Designing a nanobody against a MarR-type helix-turn-helix protein

The target is an HTH marR-type domain-containing protein from the TACK group.

Target sequence: MLTTKNATCTDLLTCLYNLKPPDIDTLLVVAKNPEITLDQIAKILQKDRSSIHRCLSKLLSINLISRQIKTLKGGGYYHTYSMLEPETIKNHARQRVKEVNQSLSKLICNFELDLKKCLQDK

Starting nanobody, numbered sequentially along the chain: QVQLVESGGGLVRPGGSLRLSCAASGSISDFYVLGWYRQAPGKQRELVARIYLSGRREYADSVKGRFTISRDNAKNAVYLQMNSLKPEDTAVYYCNAVTSDKGIREYWGQGTQVTVSS

Predicted structure:
């Protein structure tokens, strides 16, 4: 929770991007293991491939990690994943904080009208 | 390399409690997943509880609300607090750990016997 004395960068990213516990577990593995594969993550976390794929897709969509294509000696391809540079993540997070603050201010400004609409539609 | 040694097993009456300990020869702060599994005679080994690097915990449905997994990085140990024990909890309990130091490595302890009997 961001308002606790022990809040960390993980708490910030969780709040900003609506990360779920499995997403956080996956992010931590990728952060400590550059160029890791989906199968390696699944083995480490003792989860199936589809669960890890969903987590990786989320992390890719919000630009916390990147994906690279690697070629095999005998032909064929596989994907690896790495966390983006901390400076890049920080800059994206700074912009996200501004967006969230602006959105929260607008929601509060319109709160009474929006609540009346919500109750009327139900 | 890393060795895991379980302790704390024994004989206990139904409704009783036990605390299992798993001591690691290496730092457990480097492990992504720490867990407890159990195997009853004639049955397959099954997950009991996991704790992730993030602190997230998972439990088998059969033990949820009765068992608690925890870790103590300072003591290099993983614990399983088992309350409200039932005869069905009788098994050999194994400590398990996963790290990626120099490749993905999975470690198992040799097990500790838990017997819940009148």
């Amino acid at each position: 929770m961001l308002t606790t004395k022990n809040a960390t960068c993980t708490d910030l990213l969780t709040c900003l991007y609506n990360l779920k516990p499995p997403d956080i577990d996956t992010l931590l593995v990728v952060a400590k293991n550059p160029e890791i594969t989906l199968d390696q993550i699944a083995k480490i976390l003792q989860k199936d491939r589809s669960s890890i794929h969903r987590c990786l897709s989320k992390l890719l969509s919000i630009n916390l990690i990147s994906r690279q294509i690697k070629t095999l000696k005998g032909g064929g391809y596989y994907h690896t994943y790495s966390m983006l540079e901390p400076e890049t993540i920080k800059n994206h997070a700074r912009q996200r904080v501004k967006e969230v603050n602006q959105s929260l201010s607008k929601l509060i400004c319109n709160f009474e009208l929006d609540l009346k609409k919500c109750l009327q539609d139900k | 390399q890393v060795q895991l040694v379980e302790s704390g097993g024994g004989l206990v009456r139904p409704g009783g409690s036990l605390r299992l300990s798993c001591a690691a020869s290496g730092s457990i702060s480097d492990f992504y997943v720490l867990g407890w599994y159990r195997q009853a005679p004639g049955k397959q080994r099954e997950l009991v509880a996991r704790i992730y690097l993030s602190g997230r915990r998972e439990y088998a449905d059969s033990v949820k609300g009765r068992f608690t997994i925890s870790r103590d990085n300072a003591k290099n140990a993983v614990y399983l607090q088992m309350n409200s024990l039932k005869p069905e909890d009788t098994a050999v309990y194994y400590c398990n750990a996963v790290t990626s130091d120099k490749g993905i490595r999975e470690y198992w302890g040799q097990g500790t016997q838990v017997t819940v009997s009148s």

All structures and binding changes here are computed predictions, not laboratory observations.

The first mutant has arginine in place of Tyr32 in the binder's CDR1, and is predicted to bind much worse. The tyrosine lies against the target's Val29, Lys32 and Ile44 and hydrogen-bonds to Asn33, while the mutant has no reliable placement. A flexible, positive side chain probably suits neither the greasy surface nor the nearby lysine. The starting design remains the template, the best so far and the basis for further substitutions.

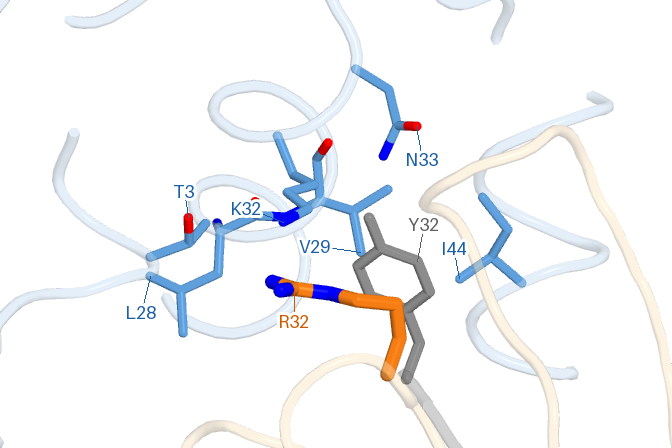
Arginine in place of Tyr32 near target Val29, Lys32, Asn33 and Ile44, with the old side chain gray, the new one orange and the target's residues blue. Dashes in these pictures mark polar contacts in a single prediction; the text follows the consensus of the predictions, so the two can differ.

With glutamine in place of Ile104 in CDR3, computed binding goes down sharply. Isoleucine rests on the target's Gln40, Lys43 and Ile44, and the mutant finds no convincing fit. Two of those neighbors have polar tips, but their carbon stems may prefer a hydrophobic partner.

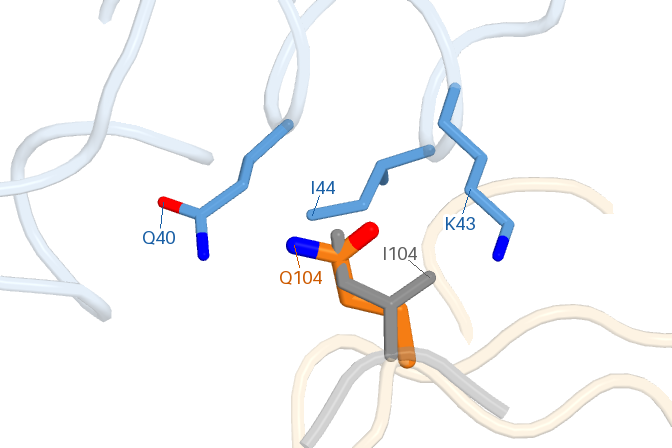
Glutamine in place of Ile104, with target Gln40, Lys43 and Ile44.

Glutamate in place of Ser29 in CDR1, with tyrosine in place of Arg50 and threonine in place of Tyr52 in CDR2, makes a far poorer predicted binder. Ser29 has no steady contact, but Arg50 hydrogen-bonds to target Gln46, and Tyr52 touches Asp25 and Leu45 and hydrogen-bonds to Lys47. The mutant cannot be placed confidently. The CDR2 changes are likelier culprits, though neither is tested alone.

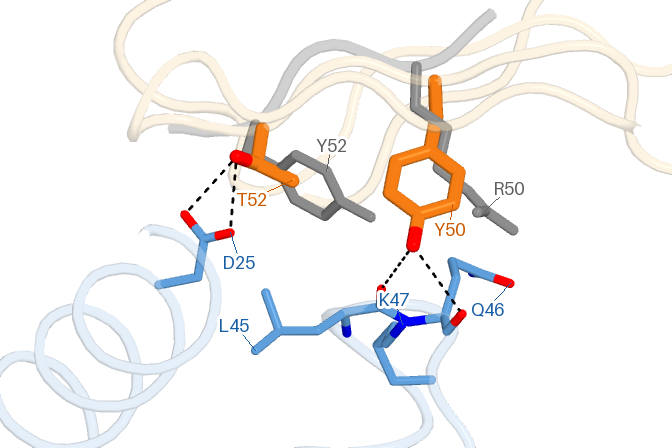
Tyrosine in place of Arg50 and threonine in place of Tyr52, with target Asp25, Leu45, Gln46 and Lys47.

Arginine in place of Tyr32, now with aspartate in place of both Ser54 and Glu106, is expected to hurt badly. No dependable complex emerges, and the arginine alone could account for that. In addition, binder Ser54 hydrogen-bonds to target Asp25, which could repel an aspartate, and shortening binder Glu106 may put its partner, Gln46, out of reach.

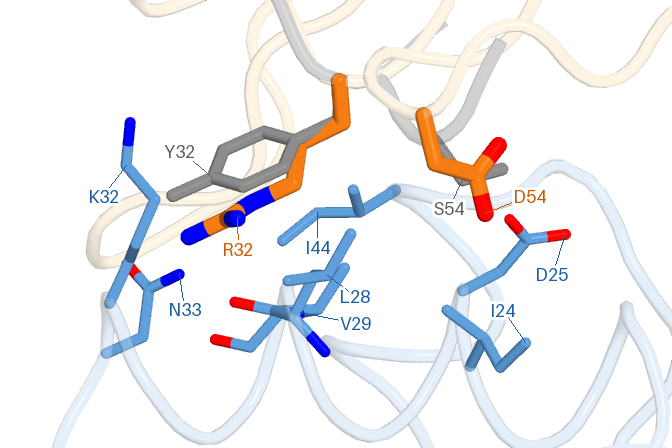
Arginine in place of Tyr32 and aspartate in place of Ser54, overlaid on the template's pose near target Asp25, Val29 and Lys32.

The next mutant carries proline in place of Tyr52, lysine in place of Arg56 and alanine in place of Glu106, and is predicted to bind far worse. Its position on the target is uncertain. Lysine might preserve Arg56's salt bridge to target Asp25, but proline removes a well-connected ring and constrains the backbone, and alanine's side chain cannot hydrogen-bond to Gln46. The blame cannot be divided among them.

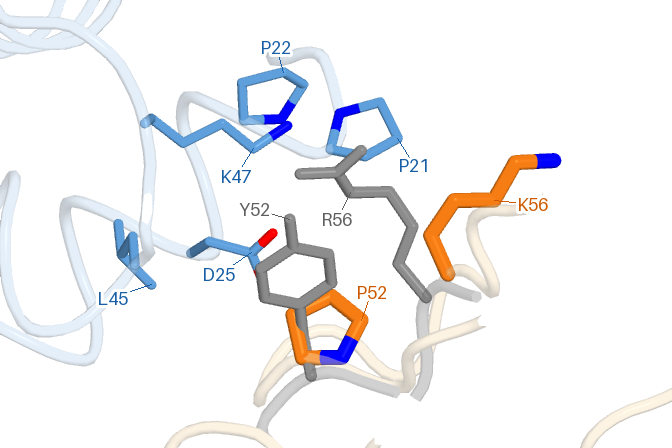
Proline in place of Tyr52 and lysine in place of Arg56, with target Pro21, Asp25, Leu45 and Lys47.

Phenylalanine in place of Tyr32 is predicted to be helpful. The ring still meets the target's Val29, Lys32 and Ile44, while the hydrogen bond to Asn33 goes with the hydroxyl. Binder Arg56 also picks up a contact with target Pro22. The site seems to value the hydrophobic ring, and the hydroxyl's bond may not repay the cost of shedding water. This mutant becomes the template.

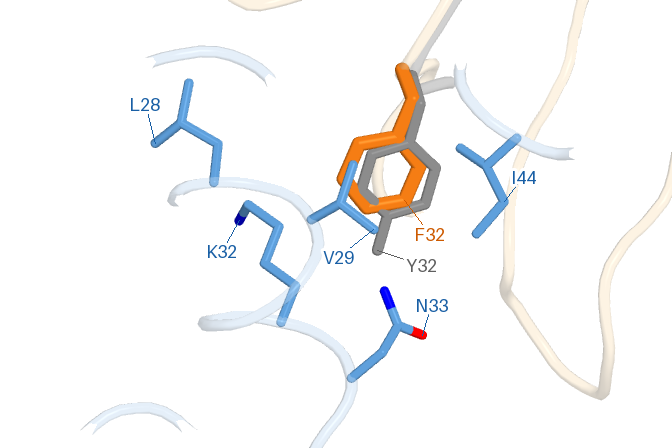
Phenylalanine in place of Tyr32, with target Leu28, Val29, Lys32, Asn33 and Ile44.

Isoleucine in place of Val98 in CDR3 leaves computed binding about the same. The larger side chain keeps target Ile44 and reaches Gln46, but binder Arg50 loses its hydrogen bond to that glutamine. Gain and loss may cancel, and valine stays.

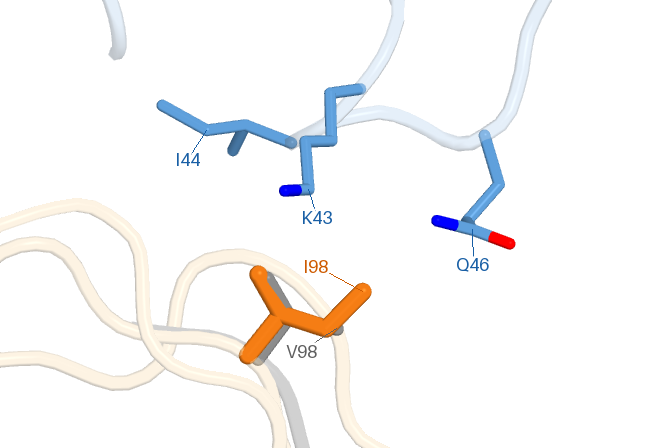
Isoleucine in place of Val98, with target Lys43, Ile44 and Gln46.

With tryptophan in place of Tyr52, tyrosine in place of Arg56 and threonine in place of Ser100, computed binding goes up. Where Tyr52 touched the target's Asp25 and Leu45, tryptophan lies against Asp25 and Lys47 and hydrogen-bonds to the backbone of Leu45. Tyr56 keeps target Pro21, giving up Pro22 and the Asp25 salt bridge but removing a positive charge near Lys47. Thr100 retains serine's hydrogen bond to target Asn33 and adds packing against Asn33 and Ile44.

Elsewhere, binder Phe32 gains target Leu28 and binder Val33 gains Gln46, while binder Glu58 loses its salt bridge to Lys47. Closer packing may outweigh the lost charge pairs, though no single substitution can be credited. All three enter the template.

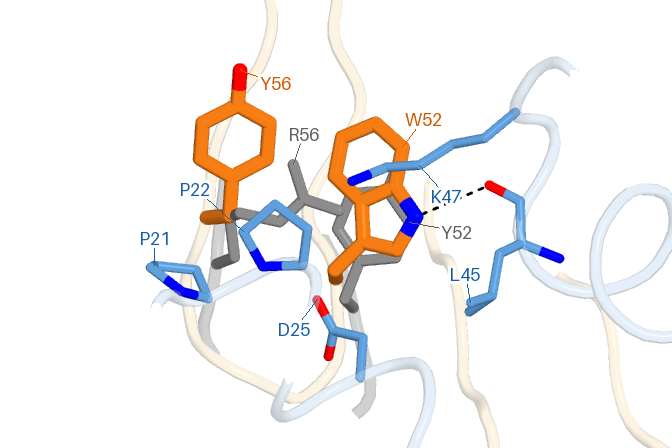
Tryptophan in place of Tyr52 and tyrosine in place of Arg56, with target Pro21, Asp25, Leu45 and Lys47.

Methionine in place of Leu53 in CDR2 is predicted to be harmless, with no clear gain. Both side chains touch target Leu28, so either hydrophobic shape seems adequate, and a new hydrogen bond from the binder's backbone to Asp25 makes little apparent difference. The template keeps leucine.

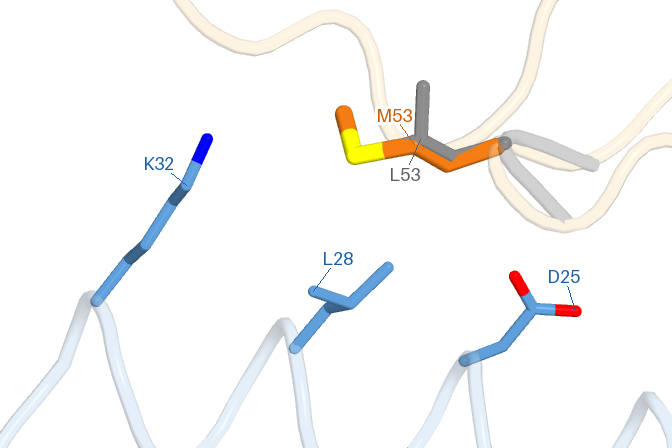
Methionine in place of Leu53, with target Asp25, Leu28 and Lys32.

A mutant with threonine in place of Val33, valine in place of Glu58 and isoleucine in place of Val98 is predicted to bind about as well as the template. Thr33 trades contact with target Leu45 for a hydrogen bond to the backbone of Ile44. Position 58 has no steady partner either way, and Ile98 keeps valine's neighbors. Binder Trp52 gains packing on target Leu45, but binder Arg50 again loses a hydrogen bond to Gln46, and binder Ser54 loses touch with Ile24. None of the substitutions is kept.

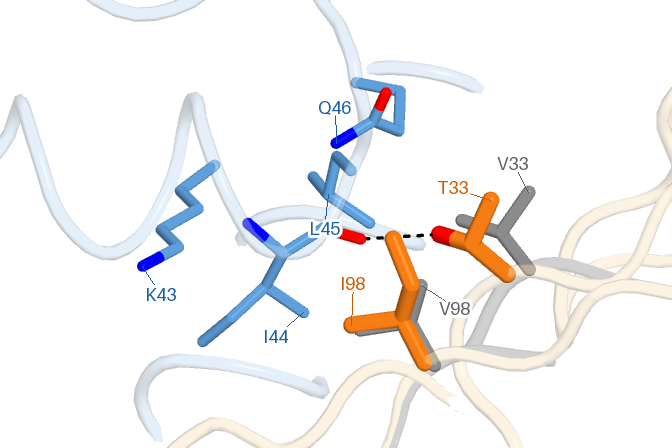
Threonine in place of Val33 and isoleucine in place of Val98, with target Ile44, Leu45 and Gln46.

Threonine in place of Val33 alone, in CDR1, also leaves computed binding essentially level. It makes the same trade and still touches target Gln46, while binder Trp52 picks up Leu45 and binder Glu106 hydrogen-bonds to Gln46. A small branched side chain seems to fit whether polar or not, and the template is unchanged.

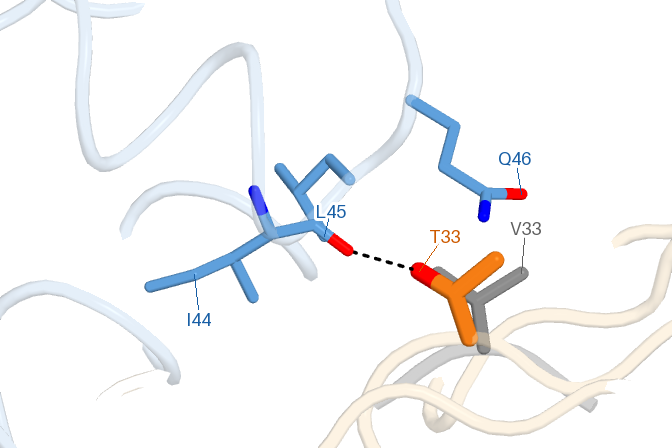
Threonine in place of Val33, with target Ile44, Leu45 and Gln46.

Serine in place of Asp30, valine in place of Leu53 and lysine in place of Thr100 are together predicted to be very harmful. The nanobody sits differently, losing Asp30's salt bridge to target Lys32 and Leu53's contact with Leu28. Lys100 pairs with target Asp25, leaving threonine's partners Asn33 and Ile44. One new salt bridge apparently cannot replace the old arrangement.

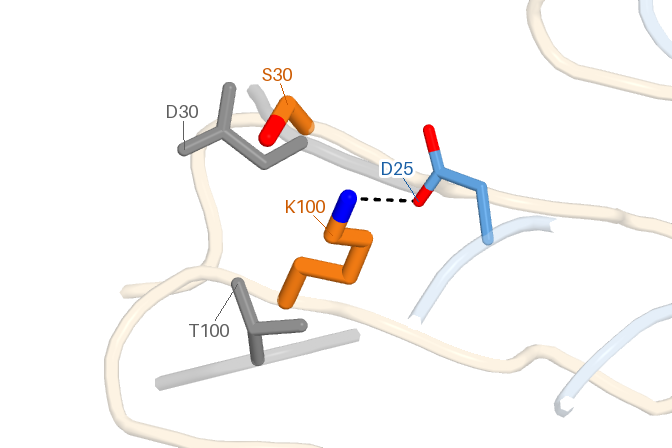
Lysine in place of Thr100 and serine in place of Asp30, with the two binders superimposed near target Asp25.

Computed binding drops steeply with leucine in place of Asp30, glycine in place of Ser54 and threonine in place of Glu106, and no trustworthy pose results. Leucine cannot form a salt bridge with target Lys32. Glycine strips the side chain from Ser54, which touches the target's Pro21 and Ile24 and holds Asp25 through both hydroxyl and backbone. Glu106 only grazes target Gln46, so the other two losses probably matter more.

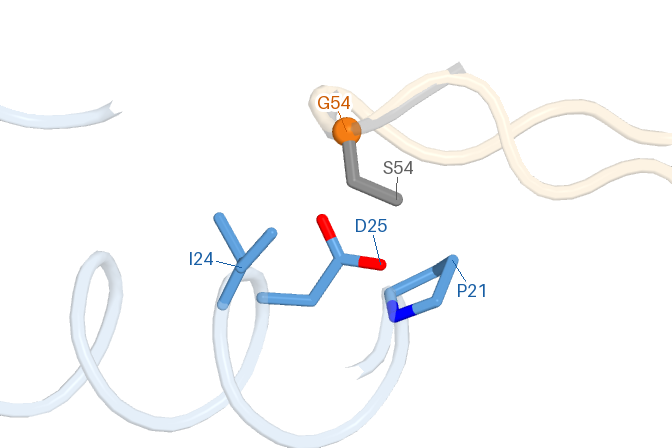
Glycine in place of Ser54, overlaid on the template's pose near target Pro21, Ile24 and Asp25.

Methionine in place of Phe32 gives a much poorer predicted binder. It keeps the target's Val29 and Ile44 but exchanges Leu28 and Lys32 for Asp25 and Leu45. Binder Asp30 loses its salt bridge, and Thr100 loses its side-chain hold on target Asn33, although the CDR3 backbone forms new hydrogen bonds there. Being hydrophobic seems insufficient at this position, where a rigid, flat ring may also keep its neighbors aligned.

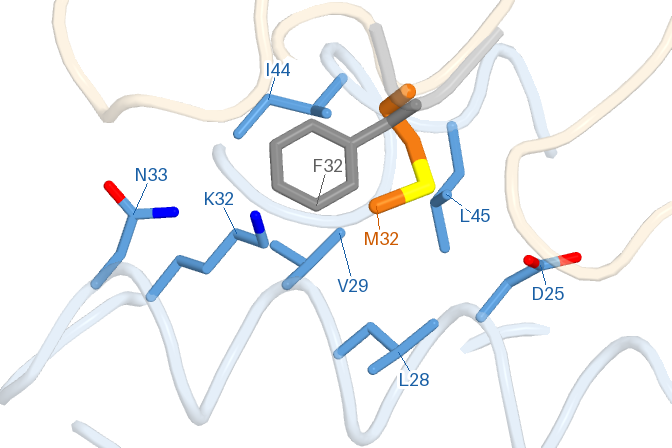
Methionine in place of Phe32, with target Asp25, Leu28, Val29, Lys32, Ile44 and Leu45.

Threonine in place of Arg57 in CDR2 is expected neither to help nor to hurt. Neither residue makes steady contact with the target, which probably explains the indifference, and arginine stays.

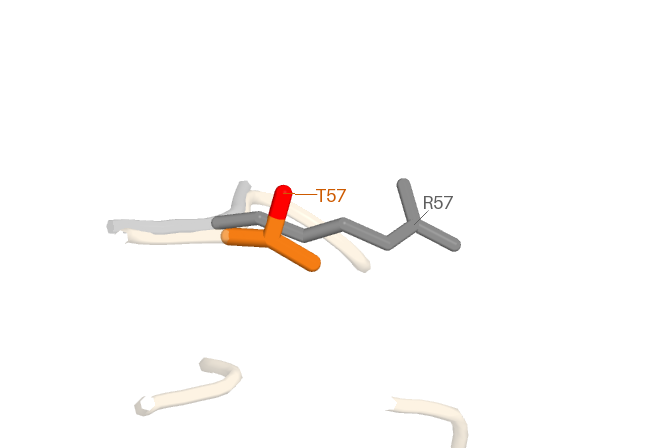
Threonine in place of Arg57, with no target residue close enough to draw.

Tyrosine in place of Phe32, lysine in place of Tyr56 and phenylalanine in place of Ile104 give a mutant predicted to bind much worse, with no settled placement. The first restores the less favored hydroxyl. The second replaces a ring on target Pro21 with a positive charge, and the third may crowd the target's Gln40, Lys43 and Ile44. Their separate effects are unresolved.

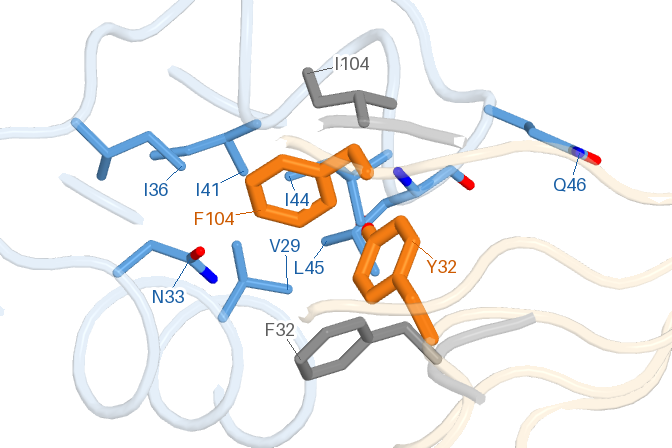
Tyrosine in place of Phe32 and phenylalanine in place of Ile104, overlaid on the template's pose near target Val29, Asn33 and Ile44.

Isoleucine in place of Val33, proline in place of Leu53 and arginine in place of Ser54 send computed binding far down, without a credible complex. Isoleucine adds bulk beside the target's Leu45 and Gln46, and proline may bend CDR2 away from Leu28. Arginine could pair with target Asp25 in principle, but may be too large for serine's niche.

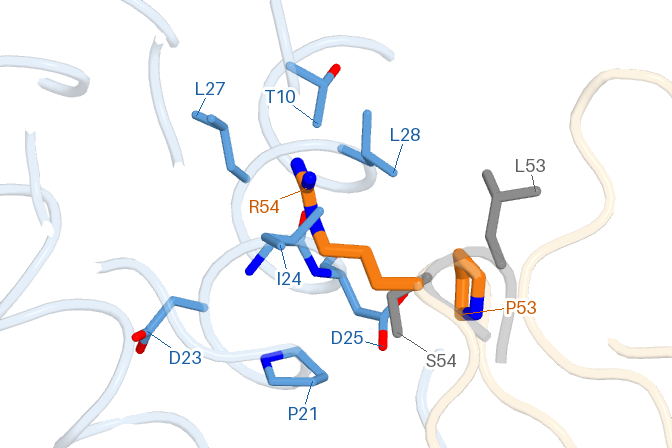
Proline in place of Leu53 and arginine in place of Ser54, overlaid on the template's pose near target Pro21, Ile24, Asp25 and Leu28.

The best design overall has phenylalanine in place of Tyr32, tryptophan in place of Tyr52, tyrosine in place of Arg56 and threonine in place of Ser100. It is predicted to bind far better than the start, with moderate confidence in the modelled interface.

Final sequence: QVQLVESGGGLVRPGGSLRLSCAASGSISDFFVLGWYRQAPGKQRELVARIWLSGYREYADSVKGRFTISRDNAKNAVYLQMNSLKPEDTAVYYCNAVTTDKGIREYWGQGTQVTVSS

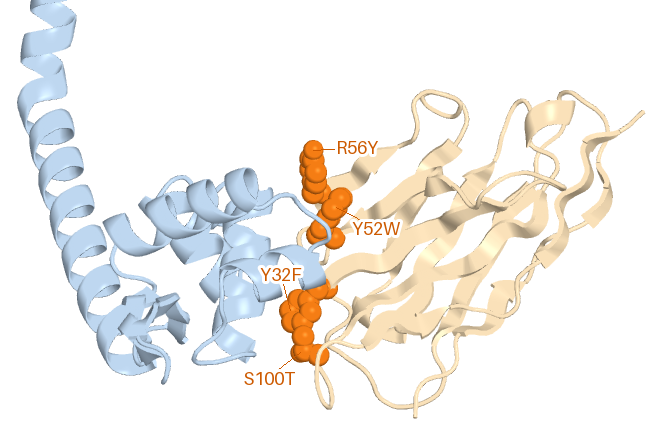
The whole final complex, with the target pale blue, the binder pale orange and side chains that differ from the start as orange spheres.

For this target, the predictions favor hydrophobic packing supported by a few polar contacts. The clearest preferences are phenylalanine at binder position 32, against the target's Leu28, Val29, Lys32 and Ile44, and isoleucine at 104, against Gln40, Lys43 and Ile44. Trp52, Tyr56 and Thr100 are favored as a set, covering the target's Asp25 and Lys47, Pro21, and Asn33 and Ile44, respectively. Binder Asp30, Arg50 and Ser54 look worth keeping for their bonds to target Lys32, Gln46 and Asp25, though none is changed alone.

The predictions allow valine or threonine at binder position 33, leucine or methionine at 53, and valine or isoleucine at 98, while 57 and 58 appear to matter little. They disfavor arginine or methionine at 32, glutamine at 104 and, on the weaker evidence of combined substitutions, proline at 52 or 53 and glycine or charged residues at 54.